An antibody against the ferric uptake regulation protein

A surface that mixes charged side chains, hydrophobic patches and exposed backbone poses a chemical problem: a binder must cover the oily parts while replacing the water it strips from the polar ones. This site on the ferric uptake regulation protein of Campylobacterota offered that mixture across helices and strands. All structures and binding changes here came from a computational model judging predicted interfaces, and none was measured.

The target sequence was: MAYMNSNEIKEELNLKGIKNTKAKSILLHILKSSHAPKDVNTLYEACSKMTSVNLATVYRSLRQFNEKDIVQEFLGSDGVAQYEYIHQGAKSHPHFECETCHQVFCLGELKFEDALYFSNMAKQHKVNSINMTLRGVCDHCQENH

The starting antibody Fv was: VH: DVQLKQSGPGLVQPSQSLSITCTVSGFSLTSSNVHWVRQSPGKGLEWLGVILRNGNTRYNAAFISRLTISKDNSKSQVFFKMNSLQANDTGIYYCGRNSHFFKIDYWGQGTSVTVSS VL: DIQMTQTTSSLSASLGDRVTISCRASQDIILRLNWYQQKPDGTVKLLIYYADVLASGVPSRFSGSGSGTDYSLTISNLEQEDIATYFCQQGGRAPFTFGGGTKLEIK

The two are predicted to dock like this:
């Protein structure tokens, strides 16, 4: 039986008013351990390695998590939903979008110093999140000009 | 209360551009997505695109060459612009809020657009 | 693109009737199915999402069911205010396509 931190997960689900089932606990663990947004099939495959679950159960669980703001939903460039656990604090992942080919590149997490700089620009306002998209021409499209 | 109010012209000449402003209230554009849908006699309801809470856009491939969606979060406004309108673009254009899943839980009143020749 | 089919384009029923409107997807959409009501004046309202979840403020006489590719909207105890066109929409993959609609009229 694979180890999981069931006490933290049970407490988080209970605080959000979500019934703690084995499938939901495992799905939340997988989401909390992920470093990037994941589509449903990827989450389903990971869940299936740890418990018996069907795809509809994973969709219904993600619906509940999204409704309770446990996970954030993104619309990927392939047109399907991706899900990412909402970690405590105002962390964001800057993106680069090429204006020519429309490819989106993840640039990694904003450094603490840079996040503090943008938060300080808000002066007395409370900053809950920083959303940043850089737009321009990617290296591939520059070669084709 | 959540509202989406639409403005824009009702009559457009062929080859001209359509601009519609969707002004929202009762929610923040930084916490919700806004979809655009049109209804035409020939094709019924068509999903046109979405501007996501983070400012990224996704477009229906059929419209991507002539459609631009943008927003001003501080003014609570979403801007829809479609170029090169033709007679078959006649229809009713809606904006709609999306907070969770890809469902439109609140719709604007619609903007009736006629492309006359 | 996922095609959504509502084979019944119009439907006539009496007050108090139970009516069922069908919607079929061209591929499995795994419960990502929404139902909308469009009134004659053009106003549109979400009724059902995720196949069977009732949207806020929608009367309980509306219900949704289905799985895989086949979905239904059921209206029990039909009322005058239910005169409208009903559309399904898949929310599984963009473009988020709609069915052709089913116009409901009261005899």

Numbering runs sequentially along each chain, without an antibody scheme. Antibody residues are marked heavy or light, and all others belong to the target. Each candidate was made from the best design so far, called the parent.

The first candidate carried light F96L in CDR-L3, where the phenylalanine had rested against Leu75. The takeaway was that predicted binding deteriorated sharply, and the parent stayed. No reliable bound arrangement emerged. Leucine is also hydrophobic, but its shorter, branched shape may have fitted this space poorly.

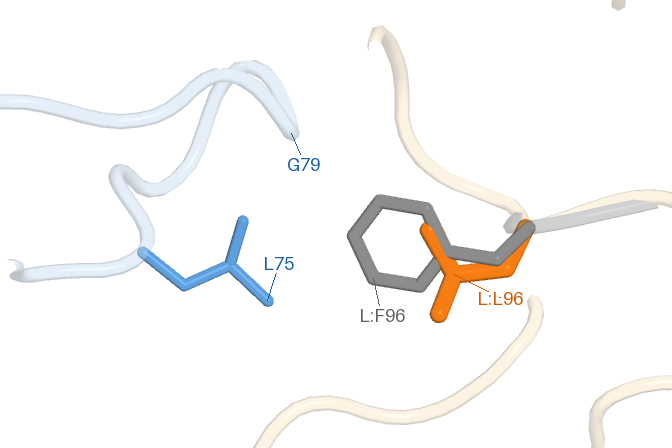
Light F96L is overlaid on the parent's pose near Leu75 and Gly79, with the old side chain gray, the new one orange and target residues blue. Dashes in these pictures mark polar contacts in a single prediction; the text follows the consensus of the predictions, so the two can differ.

Heavy F101H changed a CDR-H3 ring that lay against Arg63, Asn66 and Glu67 while its backbone hydrogen-bonded to Glu73. It appeared to have little effect on modelled binding and was not kept. Histidine retained the Arg63 contact and the backbone bond, lost Asn66 and hydrogen-bonded to Glu67. The polar gain plausibly offset the lost packing.

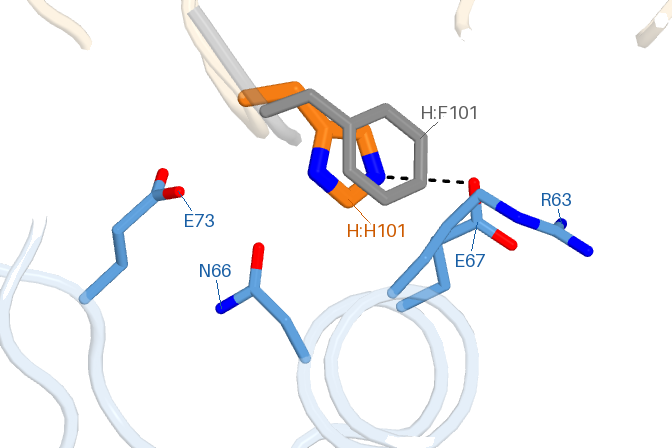
Heavy F101H is shown with Arg63, Asn66, Glu67 and Glu73.

Light A94Q replaced a CDR-L3 alanine that sat against Gly79, their backbones joined by a hydrogen bond. This candidate fell far below the parent in predicted binding and was dropped. The model could not place it with confidence. A bond between backbones demands a close approach, which the longer glutamine may have obstructed.

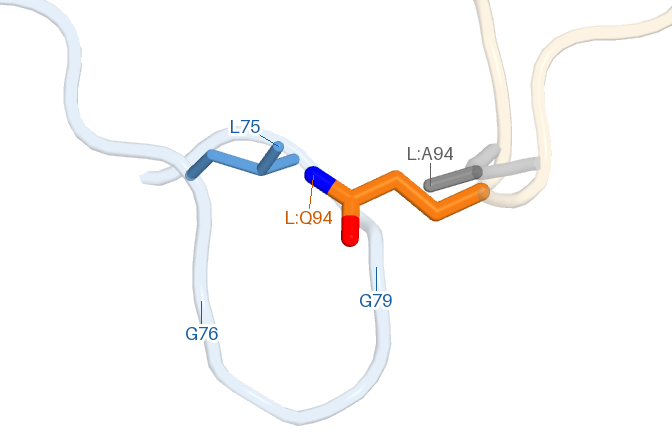
Light A94Q is overlaid on the parent's pose near Leu75, Gly76 and Gly79.

The next candidate combined heavy H100K with light I30F. The CDR-H3 histidine had touched Asn66 and bonded to its backbone, while the CDR-L1 isoleucine had leaned on Leu55 and Tyr59. The pair boosted predicted affinity and was carried forward. Both new residues preserved those contacts, lysine added a salt bridge to Asp69, and light Asp52 gained one to Arg63. Better charge pairing was a likely contributor, although the larger ring could also have helped.

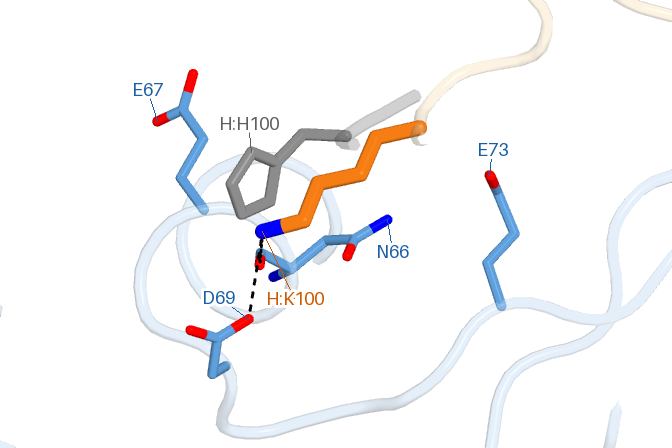
Heavy H100K is shown with Asn66, Glu67, Asp69 and Glu73.

Light F96D altered the phenylalanine that, in this parent, only grazed Leu75 and Gly79. Here the computed verdict was much weaker binding, so phenylalanine stayed. No dependable complex was found. Aspartate probably left a gap and put a charge in hydrophobic surroundings, where shedding water is costly.

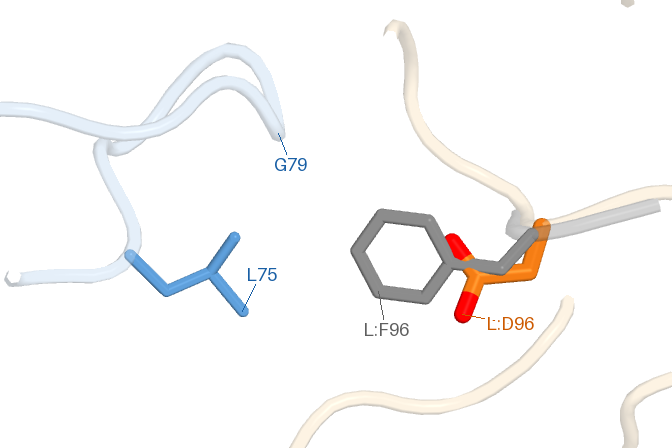
Light F96D is overlaid on the parent's pose beside Leu75 and Gly79.

Heavy R58D came with light L31I. The CDR-H2 arginine had hydrogen-bonded to the backbone of Leu75 and Gly76 and touched Leu75 and His102; the CDR-L1 leucine had touched Ala56 and Arg60. Together the changes appeared to impair modelled binding severely and were discarded. The bound position became uncertain. Aspartate cannot donate arginine's hydrogen bonds, making it the likelier culprit, but neither change was tested alone.

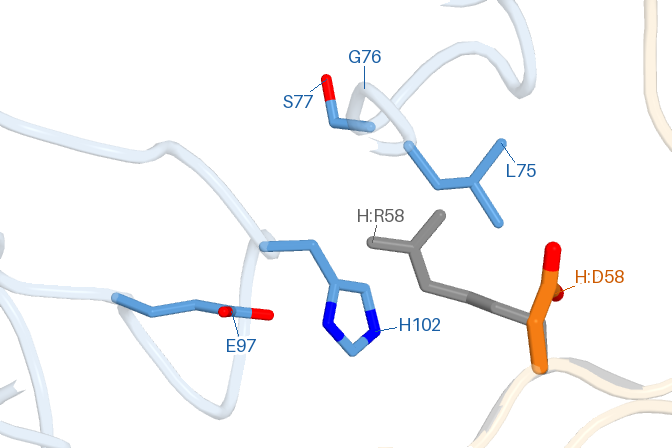
Heavy R58D is overlaid on the parent's pose near Leu75, Gly76, Ser77, Glu97 and His102.

Light A55Q and light G92V changed a CDR-L2 alanine with no lasting target contact and a CDR-L3 glycine that brushed Gly79 and Val80. This candidate was predicted to outperform the parent and replaced it. Glutamine stayed off the target, while valine added faint contacts with Tyr59 and Ala81, and heavy Arg58 reached Ser77. Meanwhile, light Tyr50 lost its packing against Tyr59, light Val53 its packing against Arg63, and light Arg93 its bond to the Asp78 backbone. Valine may have filled spare room, but these mixed shifts did not clearly explain the gain.

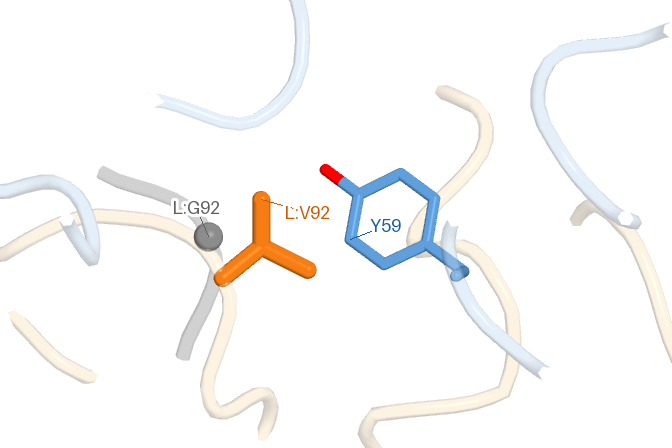
Light G92V is shown beside Tyr59.

Heavy L52F was paired with light F30S. The CDR-H2 leucine had contacted Leu75, and the phenylalanine had covered Leu55 and Tyr59. The pair badly compromised expected affinity, leaving the parent in place. No convincing docking emerged. Crowding at Leu75, lost hydrophobic cover at Leu55 and Tyr59, or both could have been responsible.

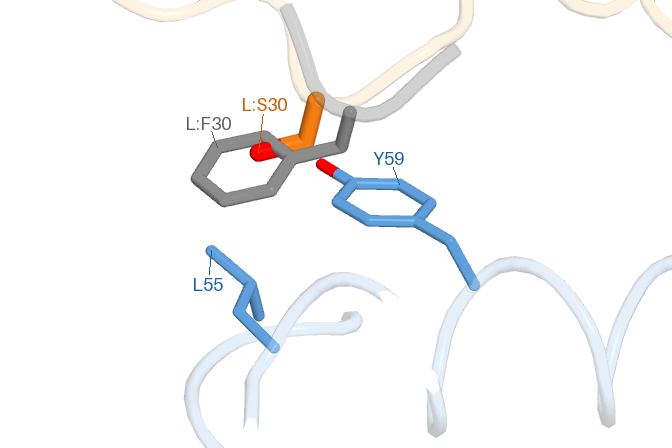
Light F30S is shown with Leu55 and Tyr59.

Light V53S replaced a CDR-L2 valine that now only skimmed Arg63. The upshot was improved predicted binding, and this became the parent. Serine hydrogen-bonded to Arg63, as did the backbone of light Tyr50. A small hydroxyl-bearing side chain probably suited arginine's charged tip better than valine's methyl groups had.

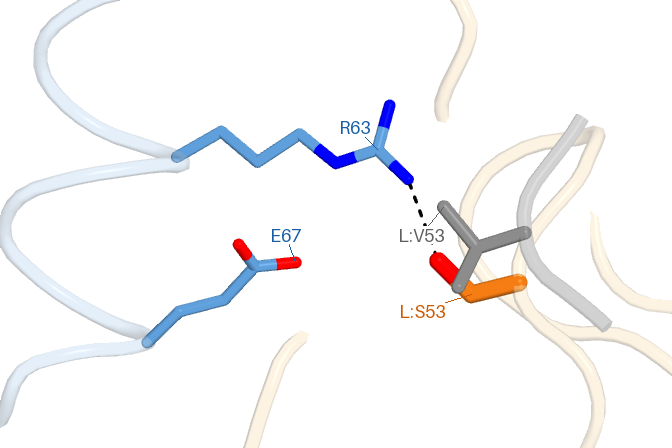
Light V53S is shown with Arg63 and Glu67.

Heavy F102V changed a CDR-H3 ring nestled against Glu73, Leu75 and Ala81. It appeared to weaken computed binding greatly and was rejected. Valine scarcely reached Glu73 and Leu75. Heavy Arg58 also lost its bond and packing with Leu75, and heavy Phe101 its backbone bond to Glu73. The ring thus seemed to hold neighbouring contacts in place as well as making its own.

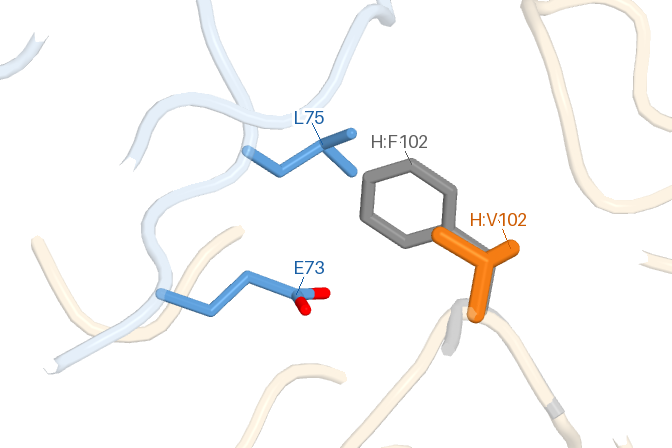
Heavy F102V is shown near Glu73 and Leu75, with the parent overlaid on the new pose.

Heavy R53G and heavy K100L replaced a CDR-H2 arginine lying against Gln72 and the lysine that bonded to the Asn66 backbone and paired with Asp69. In predicted binding, this candidate trailed the parent by a wide margin and was set aside. Its placement was unresolved. Leucine cannot form a salt bridge, and glycine removes packing and can loosen a loop, so either might have hurt.

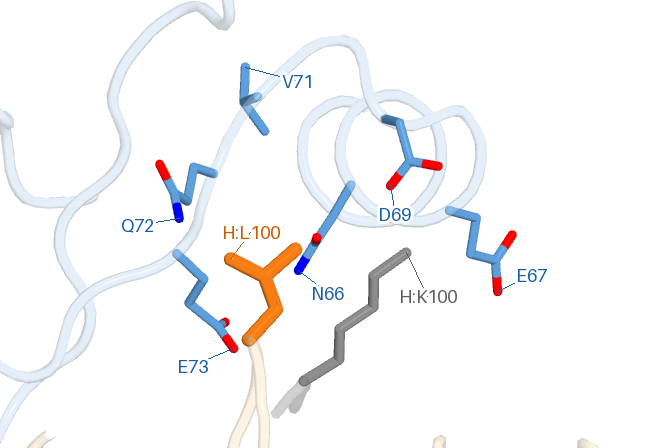
Heavy K100L is overlaid on the parent's pose near Asn66, Asp69, Gln72 and their neighbours.

Heavy K100H and light S53V restored two starting residues, where lysine had engaged Asn66 and Asp69 and serine had bonded to Arg63. The reversal sharply reduced modelled affinity and was not kept. No trustworthy pose emerged. Losing polar links at both positions was a plausible cause, though it did not fully explain the severity, since the starting antibody had accommodated both residues.

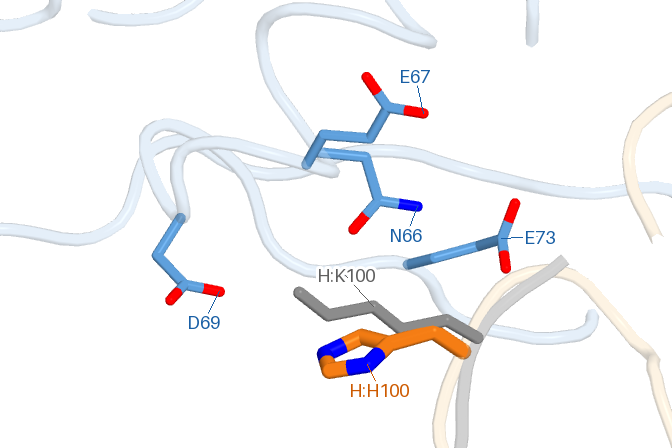
Heavy K100H is overlaid on the parent's pose near Asn66, Glu67, Asp69 and Glu73.

Light F96M again changed the ring beside Leu75. The takeaway was that predicted binding held about steady, and the parent was retained. Methionine maintained the Leu75 contact. Read alongside leucine and aspartate, this suggested that the position needed hydrophobic reach and a compatible shape, which a flexible chain could supply without a ring.

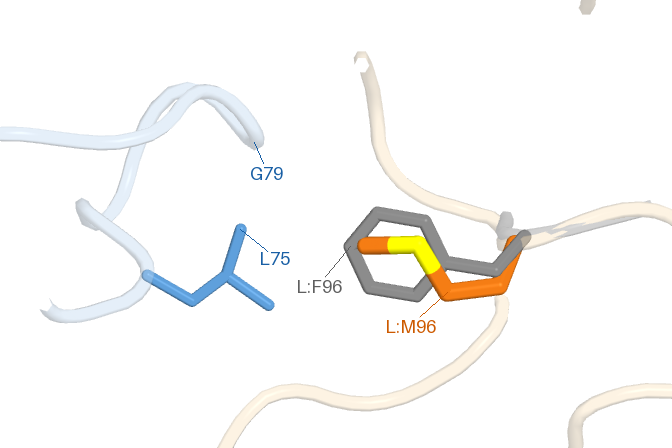
Light F96M is shown with Leu75 and Gly79.

Heavy I104M in CDR-H3 and light G91S in CDR-L3 changed residues with no persistent target contact. They appeared to improve computed binding and were carried forward. Neither new residue engaged the target steadily, but heavy Phe102 gained contact with Phe74. An indirect adjustment of the loops was possible, with no way to divide the credit.

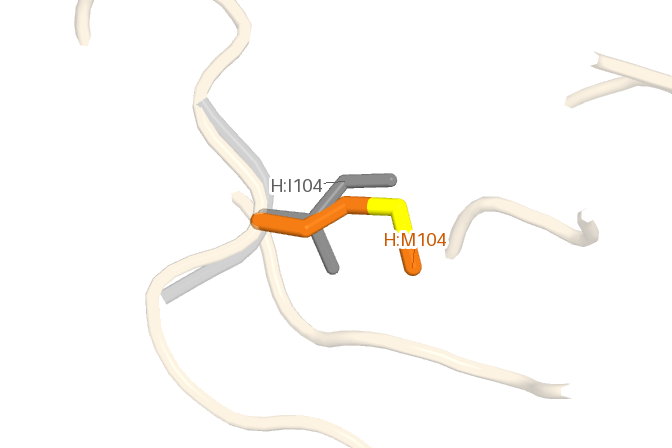
Heavy I104M is shown, with no target residue near enough to draw.

Light L31E and light A51T replaced a leucine in glancing contact with Arg63 and a CDR-L2 alanine with no stable target partner. This candidate roughly matched the parent in predicted binding and was not adopted. Glutamate only brushed Arg60, and threonine made no lasting contact. No salt bridge formed, which may be why the added charge brought no benefit.

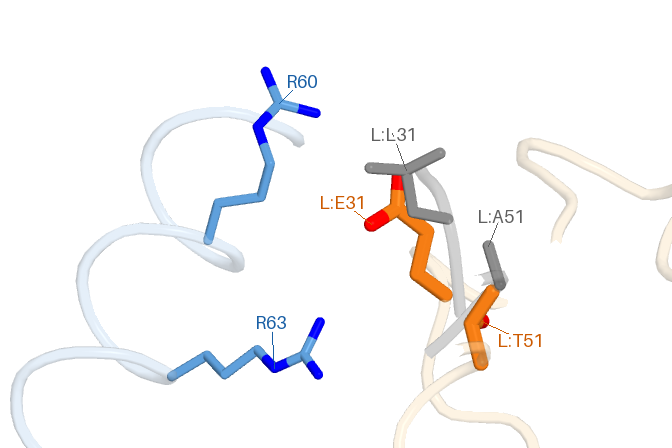
Light L31E and light A51T are shown with Arg60 and Arg63.

The best design therefore carried heavy H100K and I104M with light I30F, V53S, A55Q, G91S and G92V. It was predicted to bind far better than the start, with a confidently modelled interface.

Its sequence was: VH: DVQLKQSGPGLVQPSQSLSITCTVSGFSLTSSNVHWVRQSPGKGLEWLGVILRNGNTRYNAAFISRLTISKDNSKSQVFFKMNSLQANDTGIYYCGRNSKFFKMDYWGQGTSVTVSS VL: DIQMTQTTSSLSASLGDRVTISCRASQDIFLRLNWYQQKPDGTVKLLIYYADSLQSGVPSRFSGSGSGTDYSLTISNLEQEDIATYFCQQSVRAPFTFGGGTKLEIK

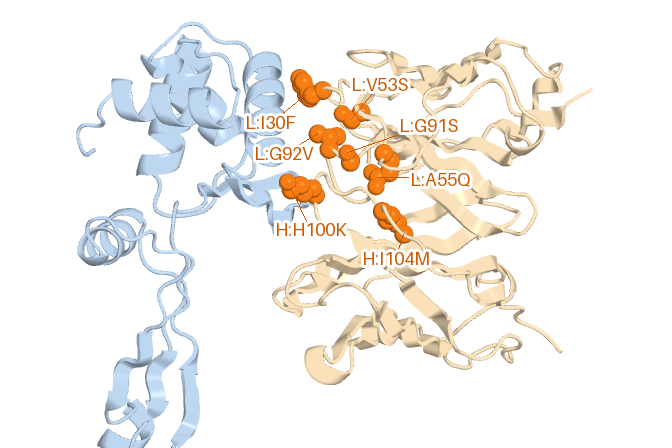
The final complex is shown with the target pale blue, the antibody pale orange and side chains that differ from the start as orange spheres.

Overall, the predictions favored hydrophobic cover around Leu75 from heavy Leu52, a large ring at heavy 102, and phenylalanine or methionine at light 96. Nearby, heavy Arg58 and a small light Ala94 secured the target's backbone. Light Phe30 covered Leu55 and Tyr59, with light Val92 also meeting Tyr59, while heavy 101 accepted phenylalanine or histidine.

They also favored matched partners for the target's charges: heavy Lys100 for Asp69, light Asp52 and Ser53 for Arg63, and the never-varied light Arg32 for Glu73. They argued against valine at heavy 102, glutamine at light 94, and leucine or aspartate at light 96. Less certainly, because those changes came in pairs, they discouraged removing the heavy chain's positive charges at the interface, enlarging heavy 52 or making light 30 small and polar.